Scientist: The target is acyl-CoA thioester hydrolase YciA.

Target sequence: MNAVIKPNGELTLRTLAMPGDANAAGDIFGGWVMAQMDLSCGIRAAERARGRVVTAAVKEMAFALPVKIGDTLCIYTDIVKVGRTSMTLKVEAWAQRYLSHVMEKVTDAIFVMVALDSTGKPTPVPAE

Starting binder: SVEEKTKEIGEKIKEIAEKFGFKFSAHMGIGYDEDYGLQEVLIATLTKGEDELIVKVDAENKLVRFSFDIKDVPEAMAIISDVLDMIRAVLS

The two are predicted to dock like this:
């Protein structure tokens, strides 16, 4: 079968899962994964807005598989909607397993980011 | 059993909701997942004022979904983190 499960979006962040981010069983804390997703959305949205952004909402998250110590966490982002001041991103977190190098989707989410001006007020997202 | 673990999960979500000052309700319902299809899931609803978090737990397939409308995004993430870590501990 030539169908390869492929991440959706652009690779925005790759980071190694370390023991300090894990519980005693070796499962990486969900909060750490969520923080990496939020950081990735900030990077991607700030690039699109050419400026400051803030996470205004996270509409849903699905968690299927844990991230383990030694995995490489790979975050893919895709801007699926640009409103007047907002950007809606689909986010996928994938783990590249340490020894097998197999890629597995562990989490996905929808984030809403808002562009801010220098005073912290919502500002229009620039045209492409 | 899956039923016993689901009941334990519901009880522990209630404890977490109370920790953050949220009201709790739950029922069994039907959830849909693209990979697993229609499944019986625990549907827990946490509310505080206008803030709402819905957790859908498929204990059999170890799938957890969160939908939320909470103004304090860091608070929402903390609740989700606590719930997710607890569910994984129960289902491990």
């Amino acid at each position: 079968m030539n169908a390869v499960i492929k991440p959706n979006g652009e690779l925005t962040l790759r980071t190694l899962a370390m023991p300090g981010d894990a519980n005693a069983a070796g499962d990486i804390f969900g909060g750490w994964v969520m923080a990496q997703m939020d950081l990735s959305c900030g990077i991607r949205a700030a690039e699109r807005a050419r400026g400051r952004v803030v996470t205004a909402a996270v509409k849903e998250m699905a968690f299927a598989l844990p991230v383990k110590i030694g995995d490489t966490l790979c975050i893919y982002t895709d801007i699926v909607k640009v409103g007047r001041t907002s950007m809606t991103l689909k986010v996928e977190a994938w783990a590249q397993r340490y020894l097998s190098h197999v890629m597995e989707k562990v989490t996905d989410a929808i984030f809403v980011m808002v562009a801010l001006d220098s005073t912290g007020k919502p500002t229009p997202v620039p045209a492409e | 059993s899956v039923e016993e673990k689901t009941k334990e999960i519901g009880e522990k979500i209630k404890e977490i909701a109370e920790k953050f000052g949220f009201k709790f309700s739950a029922h069994m319902g039907i959830g849909y997942d693209e990979d697993y299809g229609l499944q019986e899931v625990l549907i827990a609803t946490l509310t505080k004022g206008e803030d709402e978090l819905i957790v859908k737990v498929d204990a059999e397939n170890k799938l957890v979904r969160f939908s939320f409308d909470i103004k304090d995004v860091p608070e929402a993430m903390a609740i989700i983190s606590d719930v997710l870590d607890m569910i994984r501990a129960v289902l491990s």

The structures and binding effects here are predicted rather than measured, and may be mistaken.

Is the binder edit V64L+F66I likely to hurt the interaction?

Colleague: Yes, it is predicted to hurt. Both positions lie on the binder's fourth strand. Neither this candidate nor the start docks convincingly, so contacts cannot explain the difference. The start remains the working design.

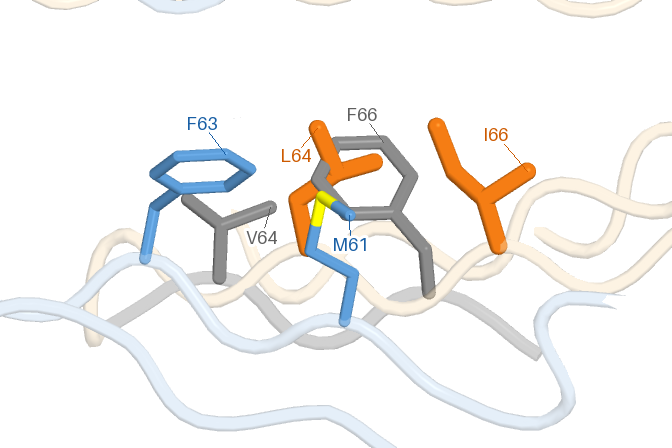
V64L+F66I beside target M61 and F63, with old side chains gray, new ones orange and target residues blue. Throughout, dashed lines are the polar contacts of just the one model drawn; the text goes by what most predictions agree on, which may be fewer bonds.

Scientist: What's the binding outcome of R88L?

Colleague: A predicted improvement, so it enters the working design. The binder now has a credible placement, with L88, on its second helix, against target D27, L65 and P66. Leucine may suit the nonpolar surface of the latter two.

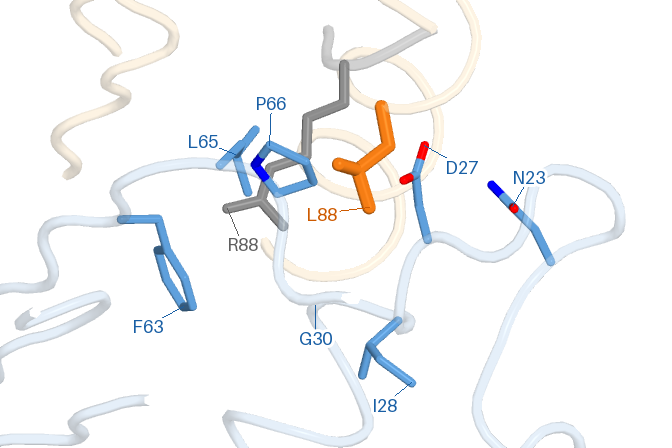
R88L among target residues including D27, L65 and P66.

Scientist: Does K62F+D85V make the association less stable?

Colleague: Yes, much less stable in the prediction, with no reliable placement. Binder K62 had touched target L65 and paired with its backbone, while binder D85 lay against target F29 and hydrogen-bonded to G30's backbone. Valine's side chain cannot make that bond, though either edit could be responsible.

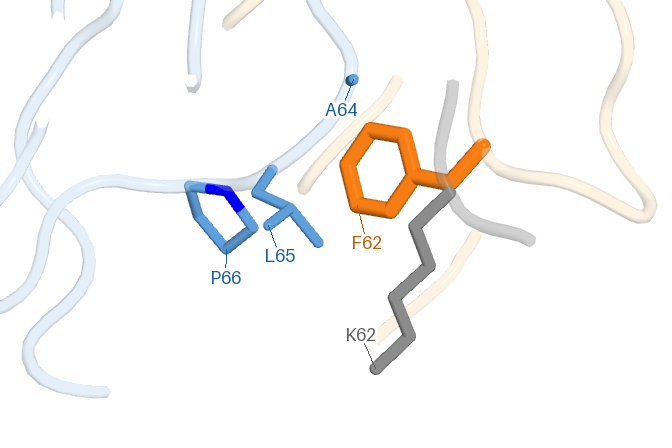
K62F near target A64, L65 and P66.

Scientist: True or false: with S81Q, the binder no longer binds as well as the working design.

Colleague: True, it is expected to bind less well, and its placement becomes uncertain. Serine on the binder's helix only grazes target G31 and M34, and the longer glutamine may not fit there.

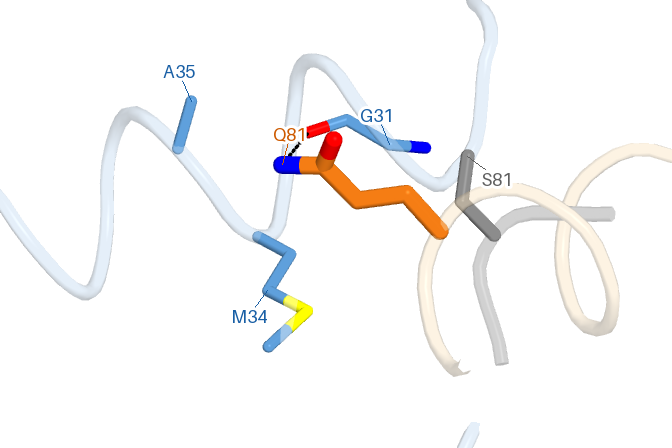
S81Q beside target G31, M34 and A35.

Scientist: Is R65L+F68Y likely to hurt?

Colleague: Yes, predicted binding falls sharply. On the binder's strand, R65 had rested on target A62, and F68 on target V58. This candidate removes a charge and adds a hydroxyl, but without a dependable docking neither can be singled out.

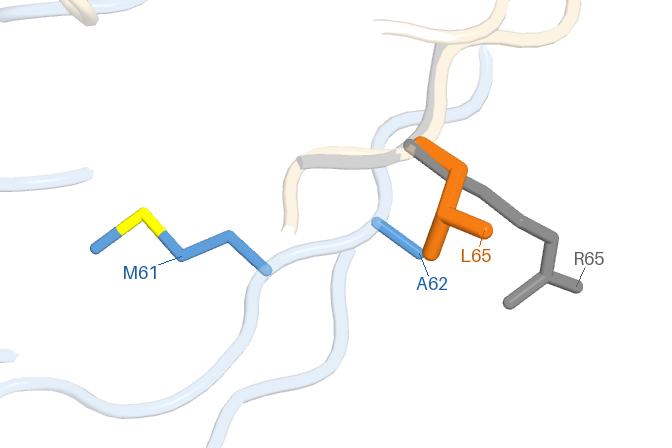
R65L, overlaid on the working design's pose, near target M61 and A62.

Scientist: What's the outcome of V64L+V73Y?

Colleague: A reduction in predicted binding, with the placement again uncertain. Binder V64 had paired backbones with target F63, and V73, on the helix, had touched target A56. Tyrosine may be too bulky there, but V64L has also appeared in an earlier losing pair.

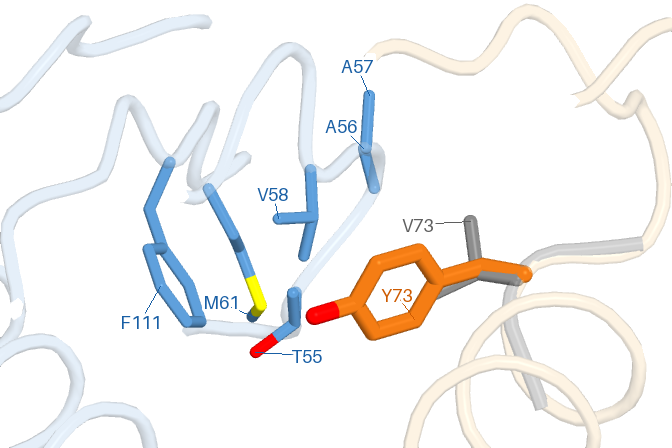
V73Y, overlaid on the working design's pose, near target A56, A57 and V58.

Scientist: Does R65K+F68I make the association less stable?

Colleague: No, the modelled association becomes far more stable, and both edits join the working design. Binder K65 keeps the positive charge and the contact with target A62. Where binder F68 touched only target V58, I68 lies along V58, K59 and E60 and pairs with K59's backbone. Binder V73 also gains target A57. Isoleucine's branched side chain favors strands and may help the two backbones align, although the lysine could contribute.

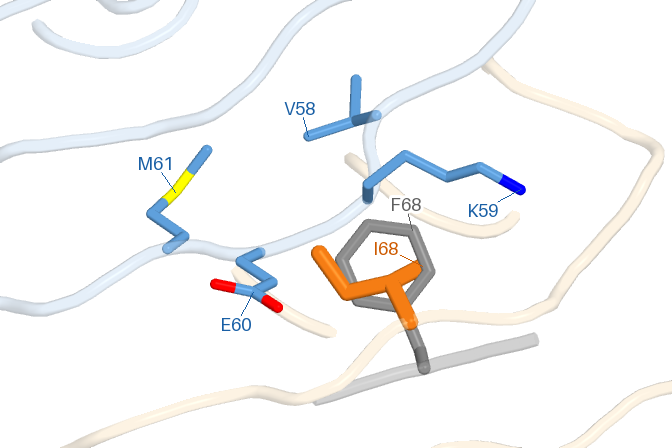
F68I along target V58, K59, E60 and M61.

Scientist: True or false: K62Y binds less well than the working design.

Colleague: True, according to the prediction. Lysine and tyrosine both just brush target F63 and A64, so the contacts leave the loss unexplained.

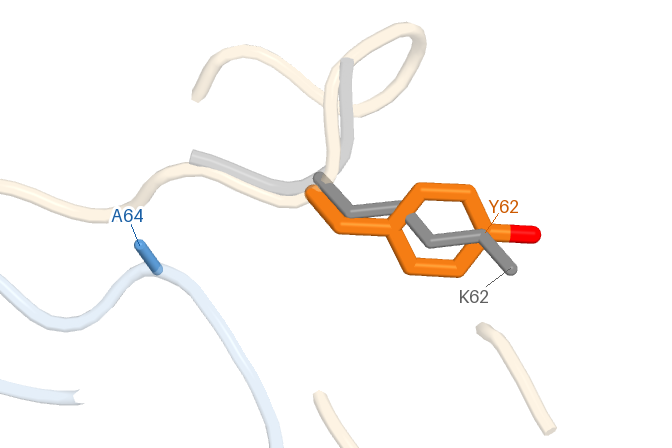
K62Y beside target A64.

Scientist: Would F66V+D85S hurt the interaction?

Colleague: Yes, the predicted loss is large. Binder V66 keeps the backbone bond to target M61 but loses the ring's packing against M61 and F63. Binder S85 hardly reaches target F29 and lacks the bond to G30. Both replacements may simply be too short.

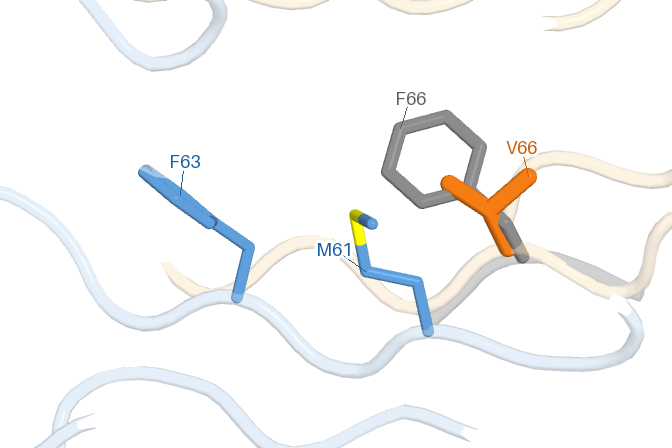
F66V beside target M61 and F63.

Scientist: What's the binding outcome of L84V+L88R?

Colleague: A computed improvement, and both helix edits are kept. The restored arginine holds the contact with target P66 and adds a hydrogen bond to L65's backbone. Binder V84 leaves target G30 but stays on F63, which binder I80 now also reaches. Leucine at 88 won earlier, so either that preference depends on its surroundings or V84 supplies the gain.

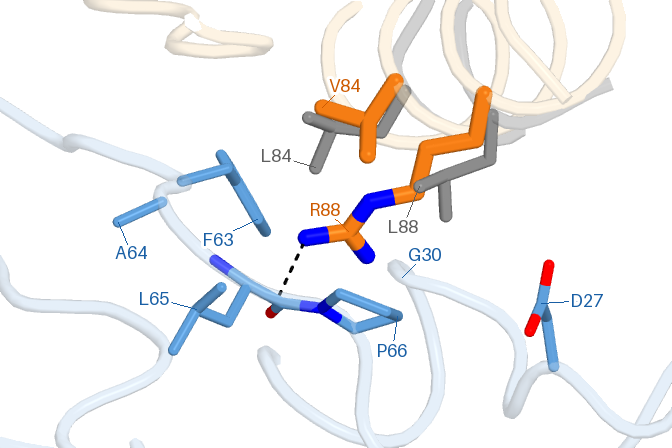
L84V+L88R near target G30, F63, L65 and P66.

Scientist: Does V84F+D85I destabilize the association?

Colleague: Yes, severely, as modelled. Binder F84 reaches target G30 as well as F63, but I85 has no lasting contact in place of aspartate's hold on target F29 and G30. Binder S81 and R88 also lose their bonds to the backbone at target G31 and L65. Extra nonpolar bulk may unseat the helix.

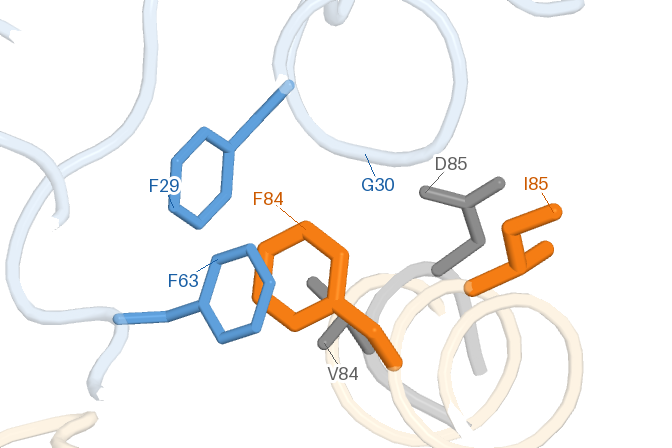
V84F+D85I beside target F29, G30 and F63.

Scientist: True or false: I68L weakens binding.

Colleague: False; it is predicted to bind about as well, and I68 stays. Leucine gives up packing against target K59 and E60 but keeps V58 and the backbone bond to K59. Binder V73 and I80 gain target A56 and M61, respectively, which may compensate.

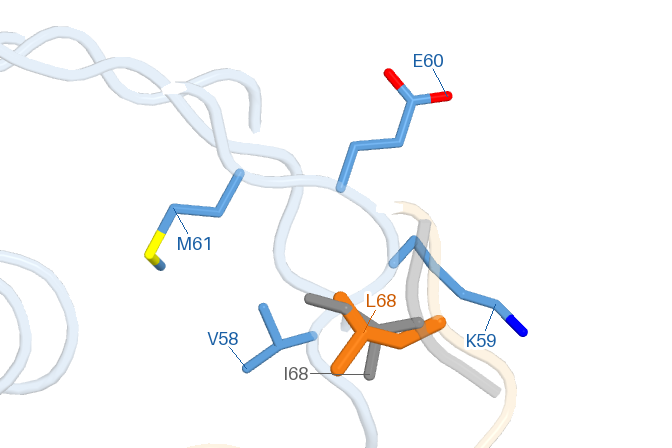
I68L along target V58, K59, E60 and M61.

Scientist: Is K65Y+F66V likely to hurt?

Colleague: Yes, predicted binding drops steeply. Binder Y65 still meets target A62. Binder V66 retains target F63 and the backbone bond to M61 but stops packing against that methionine, which binder I80 now touches. Both candidates with F66V fare badly, suggesting the ring matters, though neither isolates it.

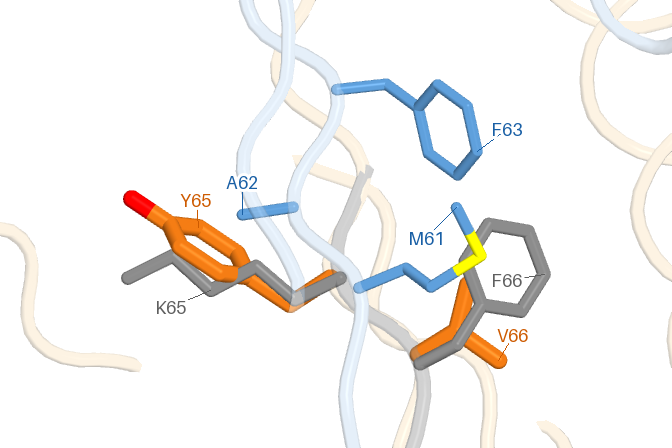
K65Y+F66V beside target M61, A62 and F63.

Scientist: What does V64I+S67K do to binding?

Colleague: It improves the prediction, and both strand edits enter the working design. Binder 64 still pairs backbones with target F63, and binder 67 still only skims target K59. The contacts reveal neither the reason nor which edit helps.

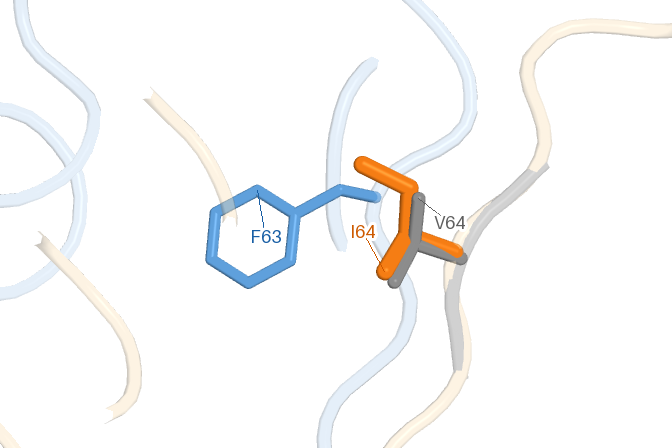
V64I beside target F63.

Scientist: Does D85I alone make the association less stable?

Colleague: Yes, computed stability falls. Isoleucine still rests on target F29, but the bond to G30's backbone goes, as does binder S81's bond to target G31. Aspartate can accept a hydrogen bond from a backbone NH, and probably anchors this stretch in a way a hydrocarbon cannot.

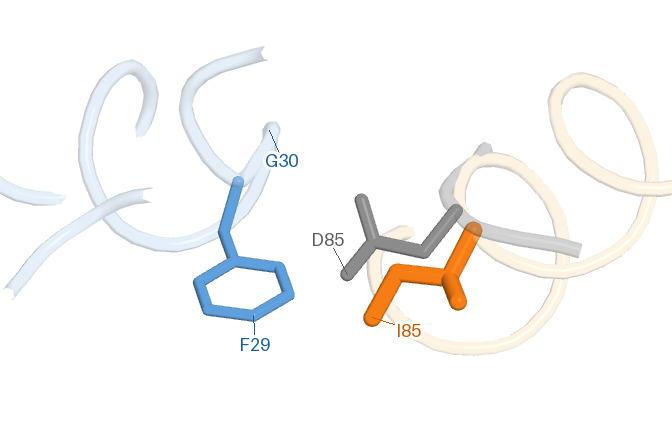
D85I beside target F29 and G30.

Scientist: True or false: with K71Y+V84L, binding falls below the working design's.

Colleague: True, it is modelled as weaker. Binder 71, in a loop, scarcely meets target A56 either way, and binder 84 stays on target F63. Binder M77 even gains target D38 and F111, so the contacts don't account for the decline.

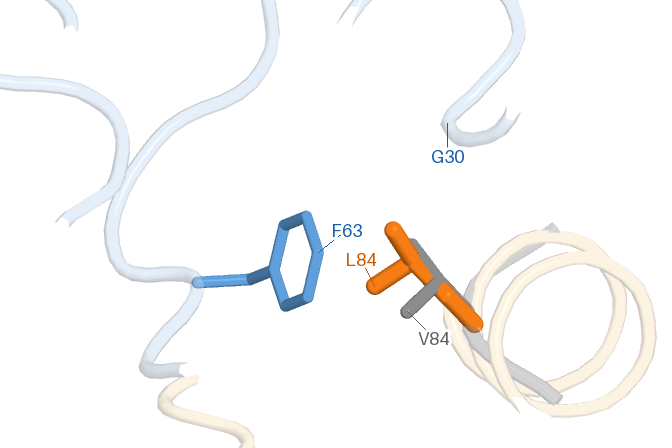
V84L near target G30 and F63.

Scientist: Would I64L+D85M hurt the interaction?

Colleague: Yes, it is expected to. Binder L64 keeps its backbone bond to target F63 and adds packing there. Binder M85 stays against target F29 but loses the bond to G30. That loss plausibly matters, given D85I, although every candidate with leucine at 64 has also fallen behind.

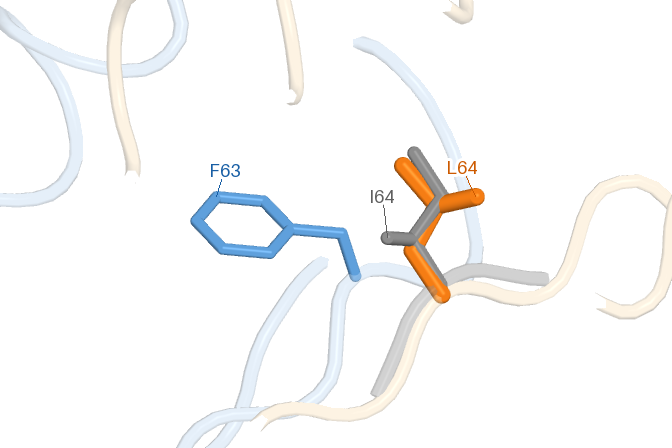
I64L beside target F63.

Scientist: Which design ranks best overall?

Colleague: The working design carrying V64I+R65K+S67K+F68I+L84V, with binder 88 back at its original arginine. It has a confidently modelled interface and is predicted to bind far better than the start.

Final binder: SVEEKTKEIGEKIKEIAEKFGFKFSAHMGIGYDEDYGLQEVLIATLTKGEDELIVKVDAENKLIKFKIDIKDVPEAMAIISDVVDMIRAVLS

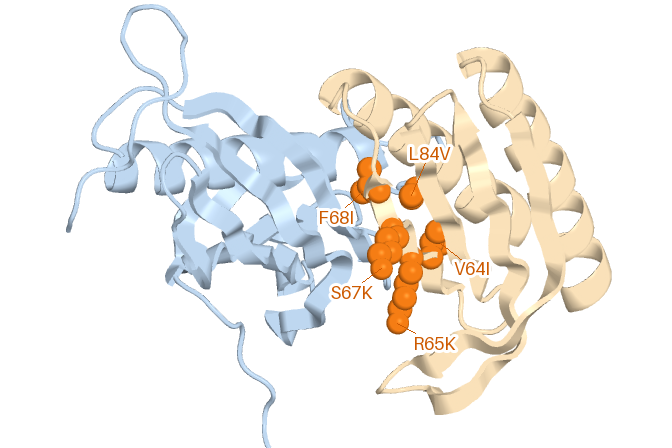
The whole final complex, with the target pale blue, the binder pale orange and side chains that differ from the start as orange spheres.

Scientist: What does this target want from a binder?

Colleague: The predictions favor a strand that pairs with the target's own, with binder 64, 66 and 68 bonding to the backbone at target F63, M61 and K59, respectively. They prefer phenylalanine at 66, covering target M61 and F63, and isoleucine or leucine at 68, against target V58. Isoleucine at 64 and lysines at 65 and 67 do well, though only paired edits support them.

They also favor a helix that combines nonpolar packing with hydrogen bonds. Binder V73, M77, I80 and a compact V84 cover target A57, V58, M34 and F63, while binder S81, D85 and R88 bond to the backbone at target G31, G30 and L65.

The predictions argue against replacing binder D85, lengthening S81 to glutamine or putting an aromatic residue at 62. Less certainly, since these came with other edits, they disfavor smaller side chains at 66, leucine at 64, uncharged residues at 65 and extra bulk at 73 or 84.